# Reading an antibody interface on a HicA toxin

The target is a bacterial HicA family toxin, the toxin half of a type II toxin-antitoxin system. HicA toxins are typically RNA-cutting enzymes.

Target sequence: MPWCESSPVARGKLRVLSGQEVCLILERHGFRRLRQRGSHIVMQGVSPAGKTTTVPVPNHKELRTGTLLSIIRQSGVPRSEFEERPRRVEYRGEVPLRR

The binder is an antibody Fv, with a heavy chain (HC) and a light chain (LC), each numbered sequentially from its first residue.

Starting design: VH: QVQLVQSGAEVQKPGASVKVSCKASGYTFTGNLINWVRQATGQGLEWMGWMRIDYGPTGYAQKFQGRVTLTRNTSISTAYMELTSLRSEDTAVYYCATYDFGNKRSGWVFAYWGQGTLVTVSS VL: DIQLTQSPSSLSASVGDSVTITCRASQGIDDDLAWYQQRPGKVPEVLIYAADKLQSGVPSRFSGSGSGTDFTLTISSLQPEDVATYYCQKYDPISSTFGQGTRLEIK

Backbone model:
């Protein structure tokens, strides 16, 4: 039997992302690169609550899943921005909705 | 190209209010801020406050708290600064300013400025 | 609140000179400092960000240095078009401060 999919929030599979790719996603949501400290890029934005939010992003070619989840939580950027798009299926009708 | 175009010059009497507009084009709104800076004739730059353009959060420099209100109309890509209880020392050029879209290296520097709006307060 | 104090308030120099303008923060601000040039009748323009990084399109005769509380802007080989007022700025997305400015004139 497949796992229960009764989660109240639909969740897609997280993408395999580099630190640079994560920074690009954060920048689309108003974060800006402040500086680099060692192997980390310090990203900073203003939350919807009006507070400064600082998120260190490892400058690695591939981030571990736990690291990515931590960045999503700290940044407040919707998880959907970091998820794989559903595979495109050839179909008569409309194109699948992009997330 | 980001452009910030401000409303025209204003003349006001002491005790009145003024509302300056700043229309943005070529600007991505998600998470971005608009800042307001003024400059009295022959004087330095004075930061007044910020507004996050996509949501309502705003902040004000302590000096202007209670007299400045920042608002926006996203349907026409326009930010507003209203200053109340005007005094002669409020005579200044008022600027809107924002960050370079897509320039990761610049941090929070004001890369784009409106042309300025002269507000004259005279009795 | 962080205060930025520039020195000198004004200066006069000749074409070809090297000039230095200083900016002192009342408390440490890392390298969160920018320098702006405002030519007469113009809007301010960024010269330097992150204390020592040259903004794109700015001539290399402009340079910045410093961190923490003490910062400098240096203009080497001064040109006639460098007549302007120069401002330092401590930048922060929700709280910003400018120095009082340094007016540069050419003799």
């Amino acid at each position: 039997m497949p796992w229960c999919e009764s989660s109240p929030v639909a969740r897609g599979k997280l993408r395999v992302l580099s630190g640079q790719e994560v920074c690009l996603i954060l920048e689309r949501h108003g974060f800006r690169r402040l500086r680099q400290r060692g192997s980390h890029i310090v990203m900073q934005g203003v939350s919807p609550a009006g507070k400064t939010t600082t998120v260190p992003v490892p400058n690695h070619k591939e981030l571990r899943t736990g690291t990515l989840l931590s960045i999503i939580r700290q940044s407040g950027v919707p998880r959907s921005e970091f998820e794989e798009r559903p595979r495109r299926v050839e179909y008569r009708g409309e194109v699948p909705l992009r997330r | 190209q980001v452009q910030l175009v401000q409303s025209g010059a204003e003349v006001q009497k002491p005790g009145a209010s003024v509302k300056v507009s700043c229309k943005a084009s070529g600007y991505t709104f998600t998470g971005n801020l608009i800042n307001w800076v003024r400059q009295a004739t022959g004087q330095g730059l004075e930061w007044m406050g910020w507004m996050r353009i996509d949501y309502g959060p705003t902040g004000y420099a302590q000096k202007f708290q209670g007299r400045v209100t920042l608002t926006r109309n996203t349907s026409i890509s326009t930010a507003y600064m209203e200053l109340t209880s005007l005094r002669s020392e409020d005579t200044a050029v008022y600027y809107c300013a924002t960050y370079d879209f897509g320039n990761k290296r610049s941090g929070w520097v004001f890369a784009y400025w409106g042309q300025g709006t002269l507000v004259t307060v005279s009795s | 609140d962080i205060q930025l104090t520039q020195s000198p308030s004004s200066l006069s120099a000749s074409v070809g000179d090297s000039v230095t303008i200083t900016c002192r923060a009342s408390q440490g601000i890392d390298d969160d400092l920018a320098w702006y040039q405002q030519r007469p009748g113009k809007v301010p323009e960024v010269l330097i960000y992150a204390a020592d990084k040259l903004q794109s399109g700015v001539p290399s005769r402009f340079s910045g240095s410093g961190s923490g509380t003490d910062f400098t802007l240096t203009i080497s080989s001064l040109q006639p078009e460098d007549v302007a007022t120069y401002y330092c700025q401590k930048y922060d997305p929700i709280s910003s401060t400018f120095g009082q400015g340094t007016r540069l004139e050419i003799k």

The site combines two characters. Target strand residues Arg32 and Arg35 offer positive charge, while target Val46 and Pro48 offer a small nonpolar surface. At the start, HC Trp50 and LC Ile94 pack on Val46, HC Trp108 reaches Arg32 and Gln44, and LC Asp31 and Asp32 pair with Arg35. Structures and rankings here are all computed; nothing has been measured.

Each variant changes the template, the best design so far.

## Phenylalanine in place of HC Arg52, tyrosine in place of LC Asp32

HC Arg52 hydrogen-bonds through its side chain to the backbone of target Val46 and packs on Pro48. LC Asp32 forms a salt bridge with target Arg35. What happens when both become aromatic?

The variant ranks far worse, so the template stays. The model finds no reliable placement for either new residue. Both edits remove a charged side chain that has a polar partner, which may explain the loss, but the pair cannot be separated.

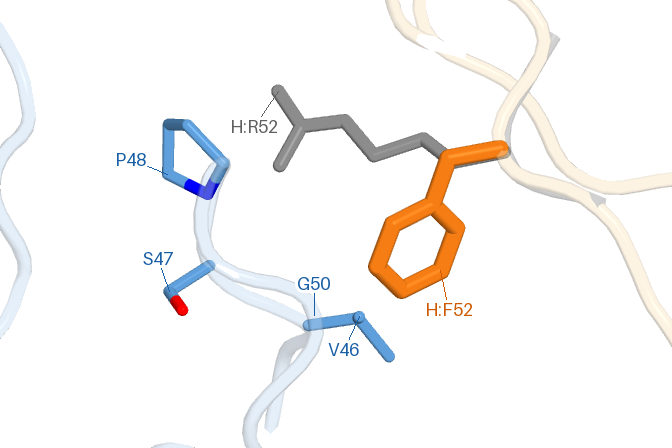
HC phenylalanine in place of Arg52, laid onto the template's pose, with the old side chain gray, the new one orange and target Val46, Ser47, Pro48 and Gly50 blue. The close-ups each come from a single predicted structure, whose polar contacts are dashed; the text goes by what most predictions agree on, which may be fewer bonds.

## Histidine in place of LC Ile94

LC Ile94 packs on target Val46. Can histidine take over?

The predicted loss is large, and the template is kept. No dependable pose emerges. Histidine is more polar than isoleucine, so it is probably a poorer partner for a nonpolar valine.

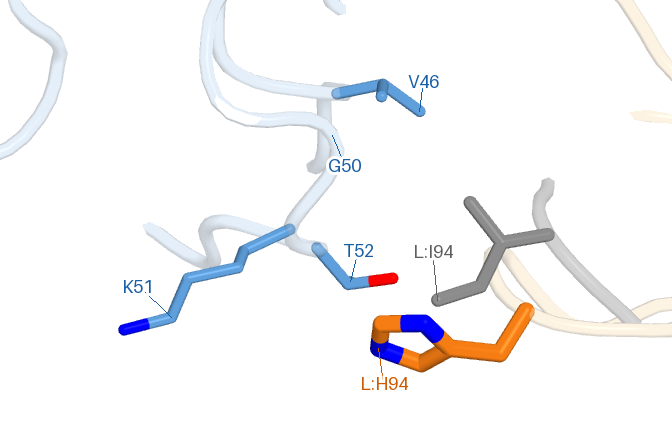
LC histidine in place of Ile94, laid onto the template's pose, with target Val46, Gly50, Lys51 and Thr52.

## Glutamate in place of HC Gly107, leucine in place of LC Ile94

HC Gly107 makes a backbone hydrogen bond to target Arg32, and LC Ile94 still sits on Val46. How does the template respond to a negative charge at one position and a different nonpolar shape at the other?

It is predicted to bind far more weakly with these edits, which are dropped. The modelled interface becomes unreliable. Glutamate's charge could suit an arginine, yet its bulk replaces a glycine; which edit does the harm is unresolved.

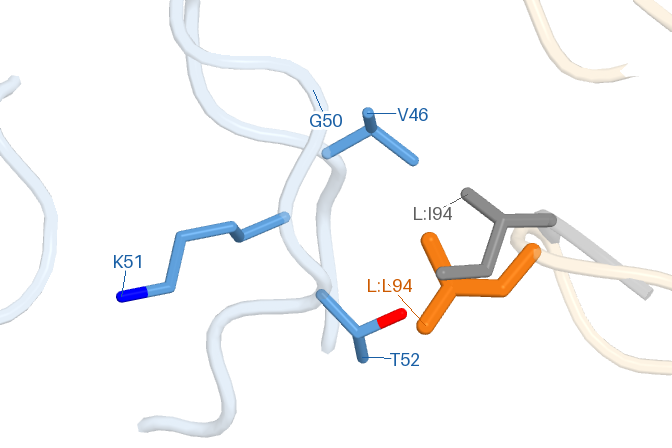
LC leucine in place of Ile94, laid onto the template's pose, with target Val46, Gly50, Lys51 and Thr52.

## Valine in place of HC Lys104

HC Lys104 has no lasting contact with the target. Does it matter if valine replaces it?

Yes: predicted affinity is higher, and this variant becomes the template. Val104 packs on target Glu27, and its backbone hydrogen-bonds with the backbone of Arg33. Removing a positive charge near the target's arginines may help.

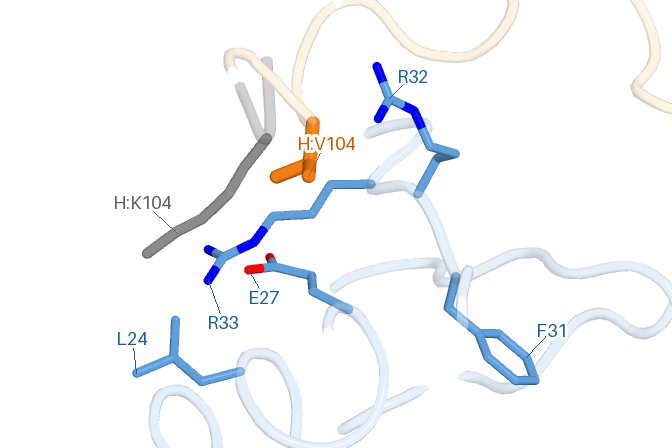
HC valine in place of Lys104, with target Leu24, Glu27, Phe31, Arg32 and Arg33.

## Tyrosine in place of LC Ile94

The nonpolar contact between LC Ile94 and target Val46 is unchanged in the new template. Would a large aromatic side chain serve there?

This variant ranks far worse and is set aside. Its contacts cannot be read with confidence. Tyrosine is bulkier than isoleucine and carries a hydroxyl, so size, polarity or both may be at fault.

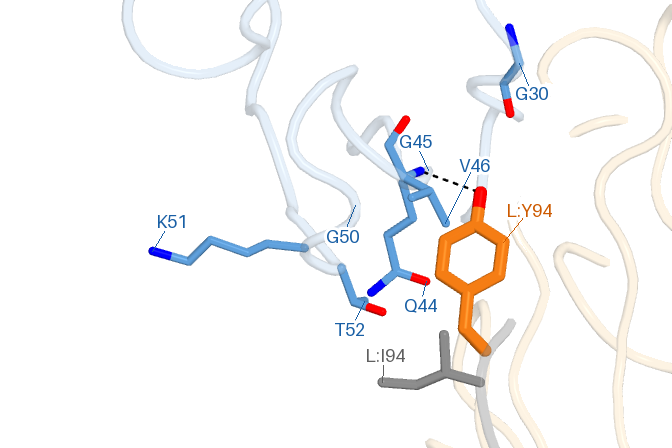
LC tyrosine in place of Ile94, with target Gly30, Gln44, Gly45, Val46, Gly50, Lys51 and Thr52.

## Leucine in place of HC Tyr99, glutamate in place of LC Asp92

HC Tyr99 grazes target Arg32, and LC Asp92 makes similarly light contact with target Thr52. Can such marginal positions change much?

The predicted loss is large, leaving the template as it was. The model gives no trustworthy arrangement for the new side chains. Contacts this slight do not explain so big a drop, and the edits cannot be judged apart.

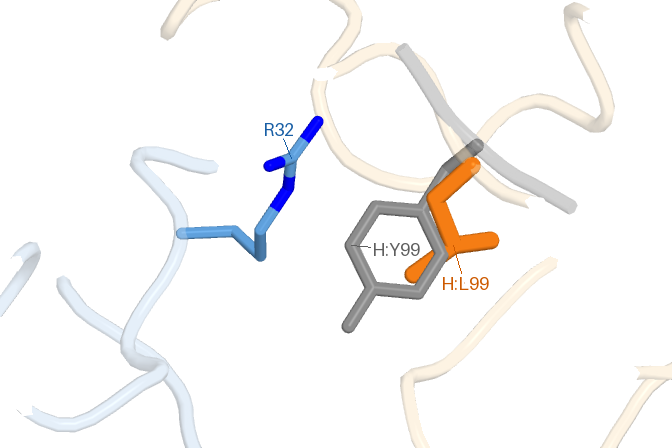
HC leucine in place of Tyr99, laid onto the template's pose, with target Arg32.

## Leucine in place of LC Ala50, lysine in place of LC Pro93

LC Ala50 has no settled target contact, while LC Pro93 packs on target Gln44, Val46 and Thr52. What do a larger nonpolar residue and a positive charge do here?

Predicted affinity is far lower, and neither edit is carried forward. No firm pose is available to show new contacts. Lysine brings positive charge to a site already rich in arginine, a plausible problem, though Leu50 may share the blame.

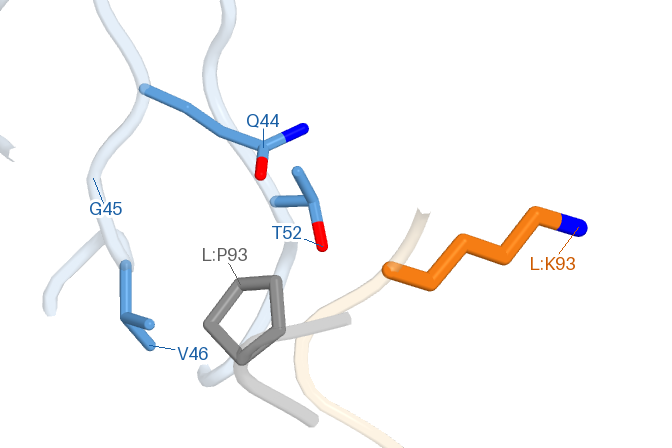
LC lysine in place of Pro93, laid onto the template's pose, with target Gln44, Gly45, Val46 and Thr52.

## Tyrosine in place of HC Asn103

HC Asn103 makes a backbone hydrogen bond to target Arg32, right beside Val104. Does a larger aromatic residue gain from this position?

The variant ranks worse, so the template stands. Tyr103 packs on target Leu24, HC Arg52 packs on Pro48, and Gly107 gains a backbone-to-backbone bond with Arg33. In exchange, Val104 loses both its packing on Glu27 and its bond with Arg33. Tyrosine's size may disturb the neighboring contacts.

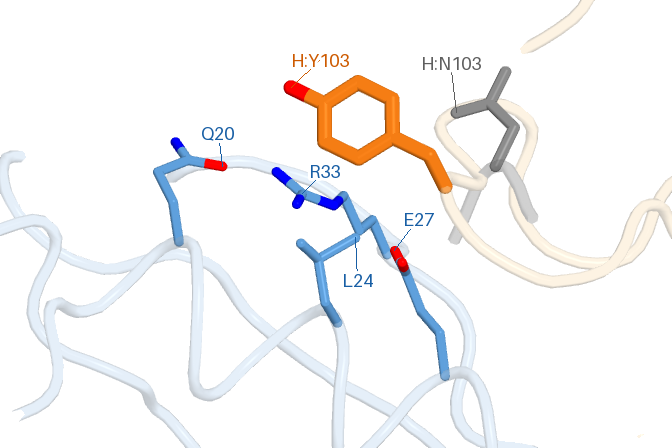
HC tyrosine in place of Asn103, with the old binder laid onto the new pose and target Gln20, Leu24, Glu27 and Arg33 drawn.

## Leucine in place of HC Trp50, valine in place of HC Trp108

HC Trp50 packs on target Val46 and Gly50. HC Trp108 packs on Arg32, Gln44 and Gly45, and hydrogen-bonds to Gln44. Can smaller nonpolar side chains cover the same ground?

With both edits, the design is predicted to bind far more weakly, and the template is retained. The complex is no longer placed with confidence. Lost aromatic surface is a likely reason, and valine's side chain cannot hydrogen-bond to Gln44; the two effects remain mixed.

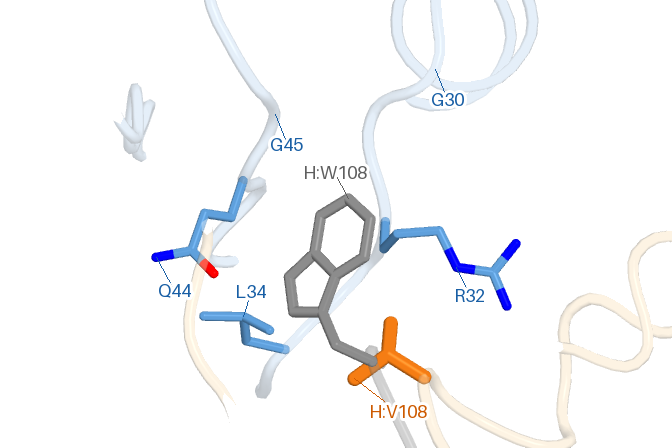
HC valine in place of Trp108, laid onto the template's pose, with target Gly30, Arg32, Leu34, Gln44 and Gly45.

## Phenylalanine in place of HC Tyr99, tyrosine in place of LC Asp32

HC Tyr99 touches target Arg32 only lightly, whereas LC Asp32 holds a salt bridge with Arg35. What follows from losing a hydroxyl at one and a charge at the other?

A large predicted loss follows, and the template does not change. The new contacts are too uncertain to interpret. Neutral tyrosine cannot replace aspartate's salt bridge, which may contribute, but the edit at Tyr99 is not excluded as a cause.

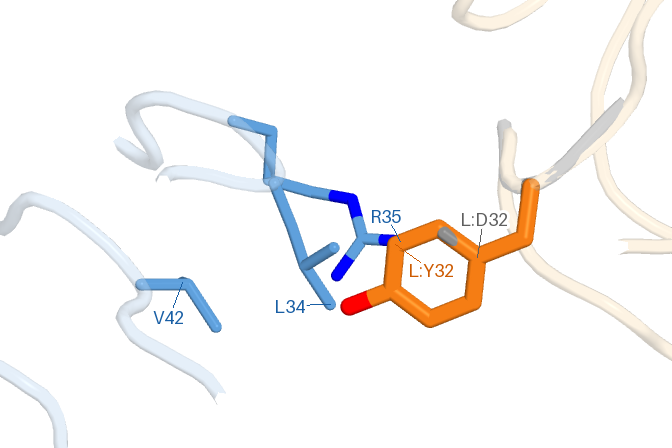
LC tyrosine in place of Asp32, laid onto the template's pose, with target Leu34, Arg35 and Val42.

## Valine in place of HC Leu33, arginine in place of HC Phe101

HC Leu33 brushes target Val46, and HC Phe101 brushes target Arg32. How do a smaller residue and a charged one fare in their places?

The variant ranks far worse and goes no further. Neither side chain has a credible modelled position. Arg101 would put like charge near Arg32, one possible reason, though Val33 also changes and the earlier contacts are faint.

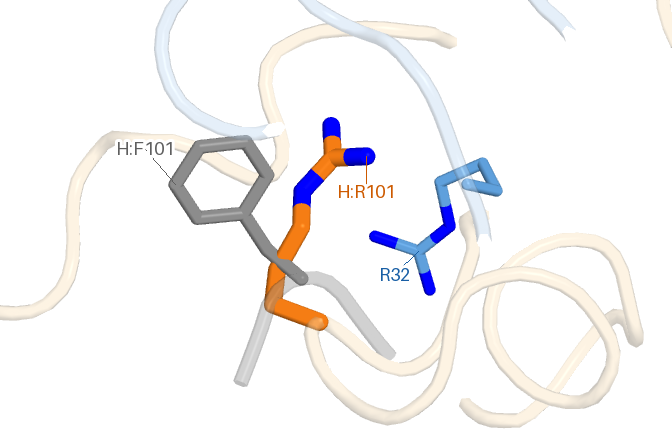
HC arginine in place of Phe101, laid onto the template's pose, with target Arg32.

## Threonine in place of HC Pro57, leucine in place of HC Phe101

HC Pro57 packs on target Pro48, Ala49 and Gly50, while HC Phe101 just reaches Arg32. What do a small polar residue and a nonaromatic one offer?

Together they give a predicted gain, and both enter the template. Thr57 hydrogen-bonds through its side chain to the backbone of Pro48 and still packs on Pro48 and Ala49. Leu101 keeps only a light touch on Arg32, and HC Arg52 now packs on Pro48. Threonine's added polar contact is a plausible source, but credit belongs to the pair.

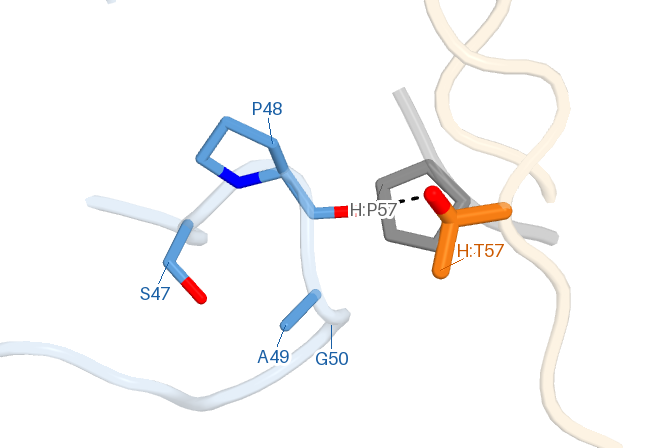
HC threonine in place of Pro57, with target Ser47, Pro48, Ala49 and Gly50.

## Alanine in place of LC Asp32

LC Asp32 still forms its salt bridge with target Arg35. How much does this one side chain matter?

Without it, predicted affinity is lower, and the template keeps aspartate. Ala32 has no stable target contact, and HC Thr57 also loses its packing on Ala49. The missing negative charge opposite Arg35 is the likely main cause.

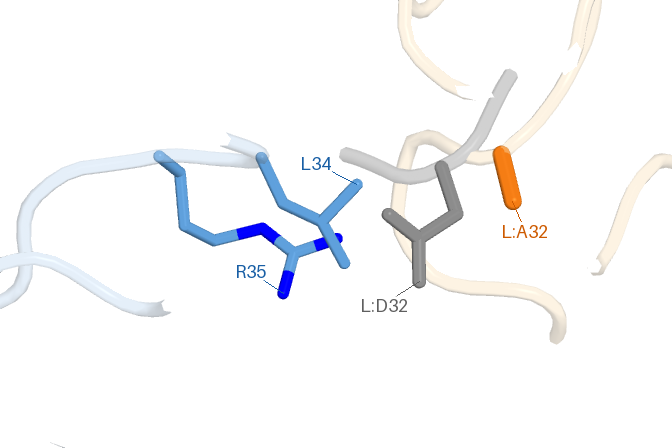
LC alanine in place of Asp32, with target Leu34 and Arg35.

## Tyrosine in place of HC Gly31, phenylalanine in place of HC Leu33

HC Gly31 makes no settled target contact, and HC Leu33 only skims Val46. Can two aromatic residues find something to hold?

The pair ranks better and becomes the template. Tyr31 packs on target Arg28 and makes a backbone hydrogen bond to Arg32; Phe33 packs on Gly30 and Val46. HC Arg52 gains a side-chain bond to the backbone of His29, and LC Ile94 packs on Thr52. Some contacts disappear: Trp50 with Gly50, Thr57 with Ala49, and the Asn103 backbone bond to Arg32. Added aromatic surface probably outweighs them, with credit shared between the edits.

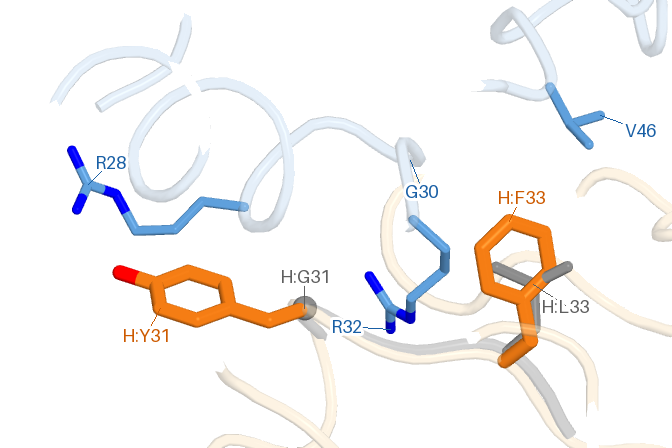
HC phenylalanine in place of Leu33 and tyrosine in place of Gly31, with the old binder laid onto the new pose and target Arg28, Gly30, Arg32 and Val46 drawn.

## Phenylalanine in place of HC Tyr55

HC Tyr55 packs on target Pro48. Does its hydroxyl matter?

Apparently not much: the variant ranks about level with the template, which is retained. Phe55 packs on Pro48 as well, suggesting that the aromatic ring matters more than the hydroxyl.

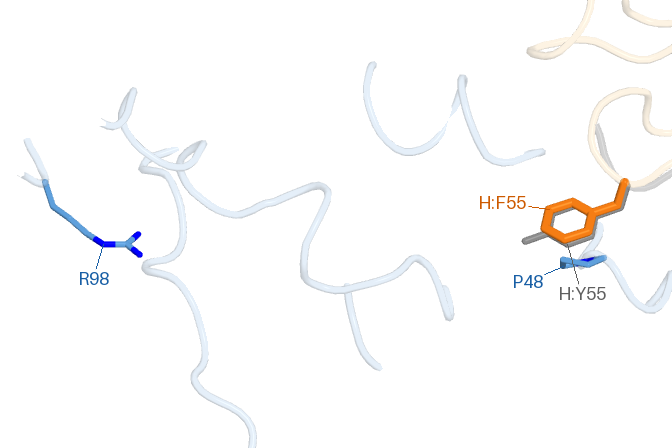
HC phenylalanine in place of Tyr55, with target Pro48 and Arg98.

## Glutamine in place of HC Tyr31

HC Tyr31 packs on target Arg28 and makes its backbone bond to Arg32. Could a polar, nonaromatic side chain do as well?

The variant is predicted to bind more weakly, so tyrosine remains. Gln31 has no steady contact, and HC Arg52 loses its bond to His29. New hydrogen bonds from HC Asn103 and Ser106 to Arg32, and between the backbones of Val104 and Arg33, do not make up the difference. Losing the aromatic ring beside Arg28 is a likely reason.

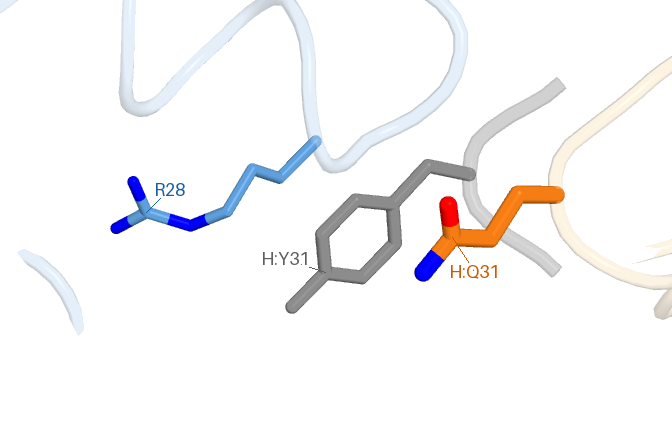
HC glutamine in place of Tyr31, with target Arg28.

## The best design and what the target wants

The overall best is the template carrying HC Tyr31, Phe33, Thr57, Leu101 and Val104. It ranks far better than the starting design, and its interface is modelled with confidence.

Final design: VH: QVQLVQSGAEVQKPGASVKVSCKASGYTFTYNFINWVRQATGQGLEWMGWMRIDYGTTGYAQKFQGRVTLTRNTSISTAYMELTSLRSEDTAVYYCATYDLGNVRSGWVFAYWGQGTLVTVSS VL: DIQLTQSPSSLSASVGDSVTITCRASQGIDDDLAWYQQRPGKVPEVLIYAADKLQSGVPSRFSGSGSGTDFTLTISSLQPEDVATYYCQKYDPISSTFGQGTRLEIK

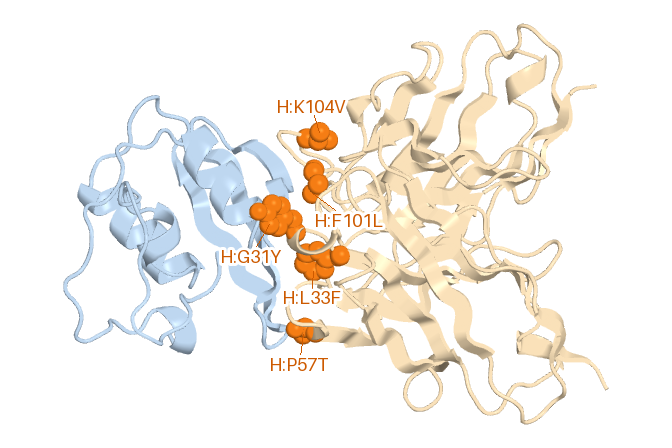
The whole final complex, with the target pale blue, the binder pale orange and the side chains that differ from the start shown as orange spheres.

For this target, the predictions favor negative charge opposite Arg35. LC Asp32 has the clearest support, because alanine alone weakens the prediction; LC Asp31 makes the same kind of contact but is untested.

Around Val46, they favor a close nonpolar fit. LC Ile94 should stay, since histidine and tyrosine each fail alone; leucine is tried only alongside another edit. HC Phe33 also packs here, but its gain is shared with Tyr31. HC Trp50 and Trp108 look worth keeping, though they are tested only together.

Near Pro48, an aromatic residue suits HC position 55, with or without a hydroxyl. HC Thr57 adds a hydrogen bond, though its benefit is not isolated from Leu101. HC Arg52 appears useful for its bonds to the target's backbone, but its only replacement comes with a second edit.

Beside Arg28, HC Tyr31 is preferred over glutamine. At HC position 104, valine is favored over lysine, although its early contacts are absent from the final interface.

What should a designer avoid? Chiefly, removing LC Asp32, putting polar or bulky aromatic groups at LC position 94, and enlarging HC Asn103 to tyrosine. Extra positive charge near the arginines also looks risky, but lysine at LC position 93 and arginine at HC position 101 were each tried with another edit, so that lesson remains tentative.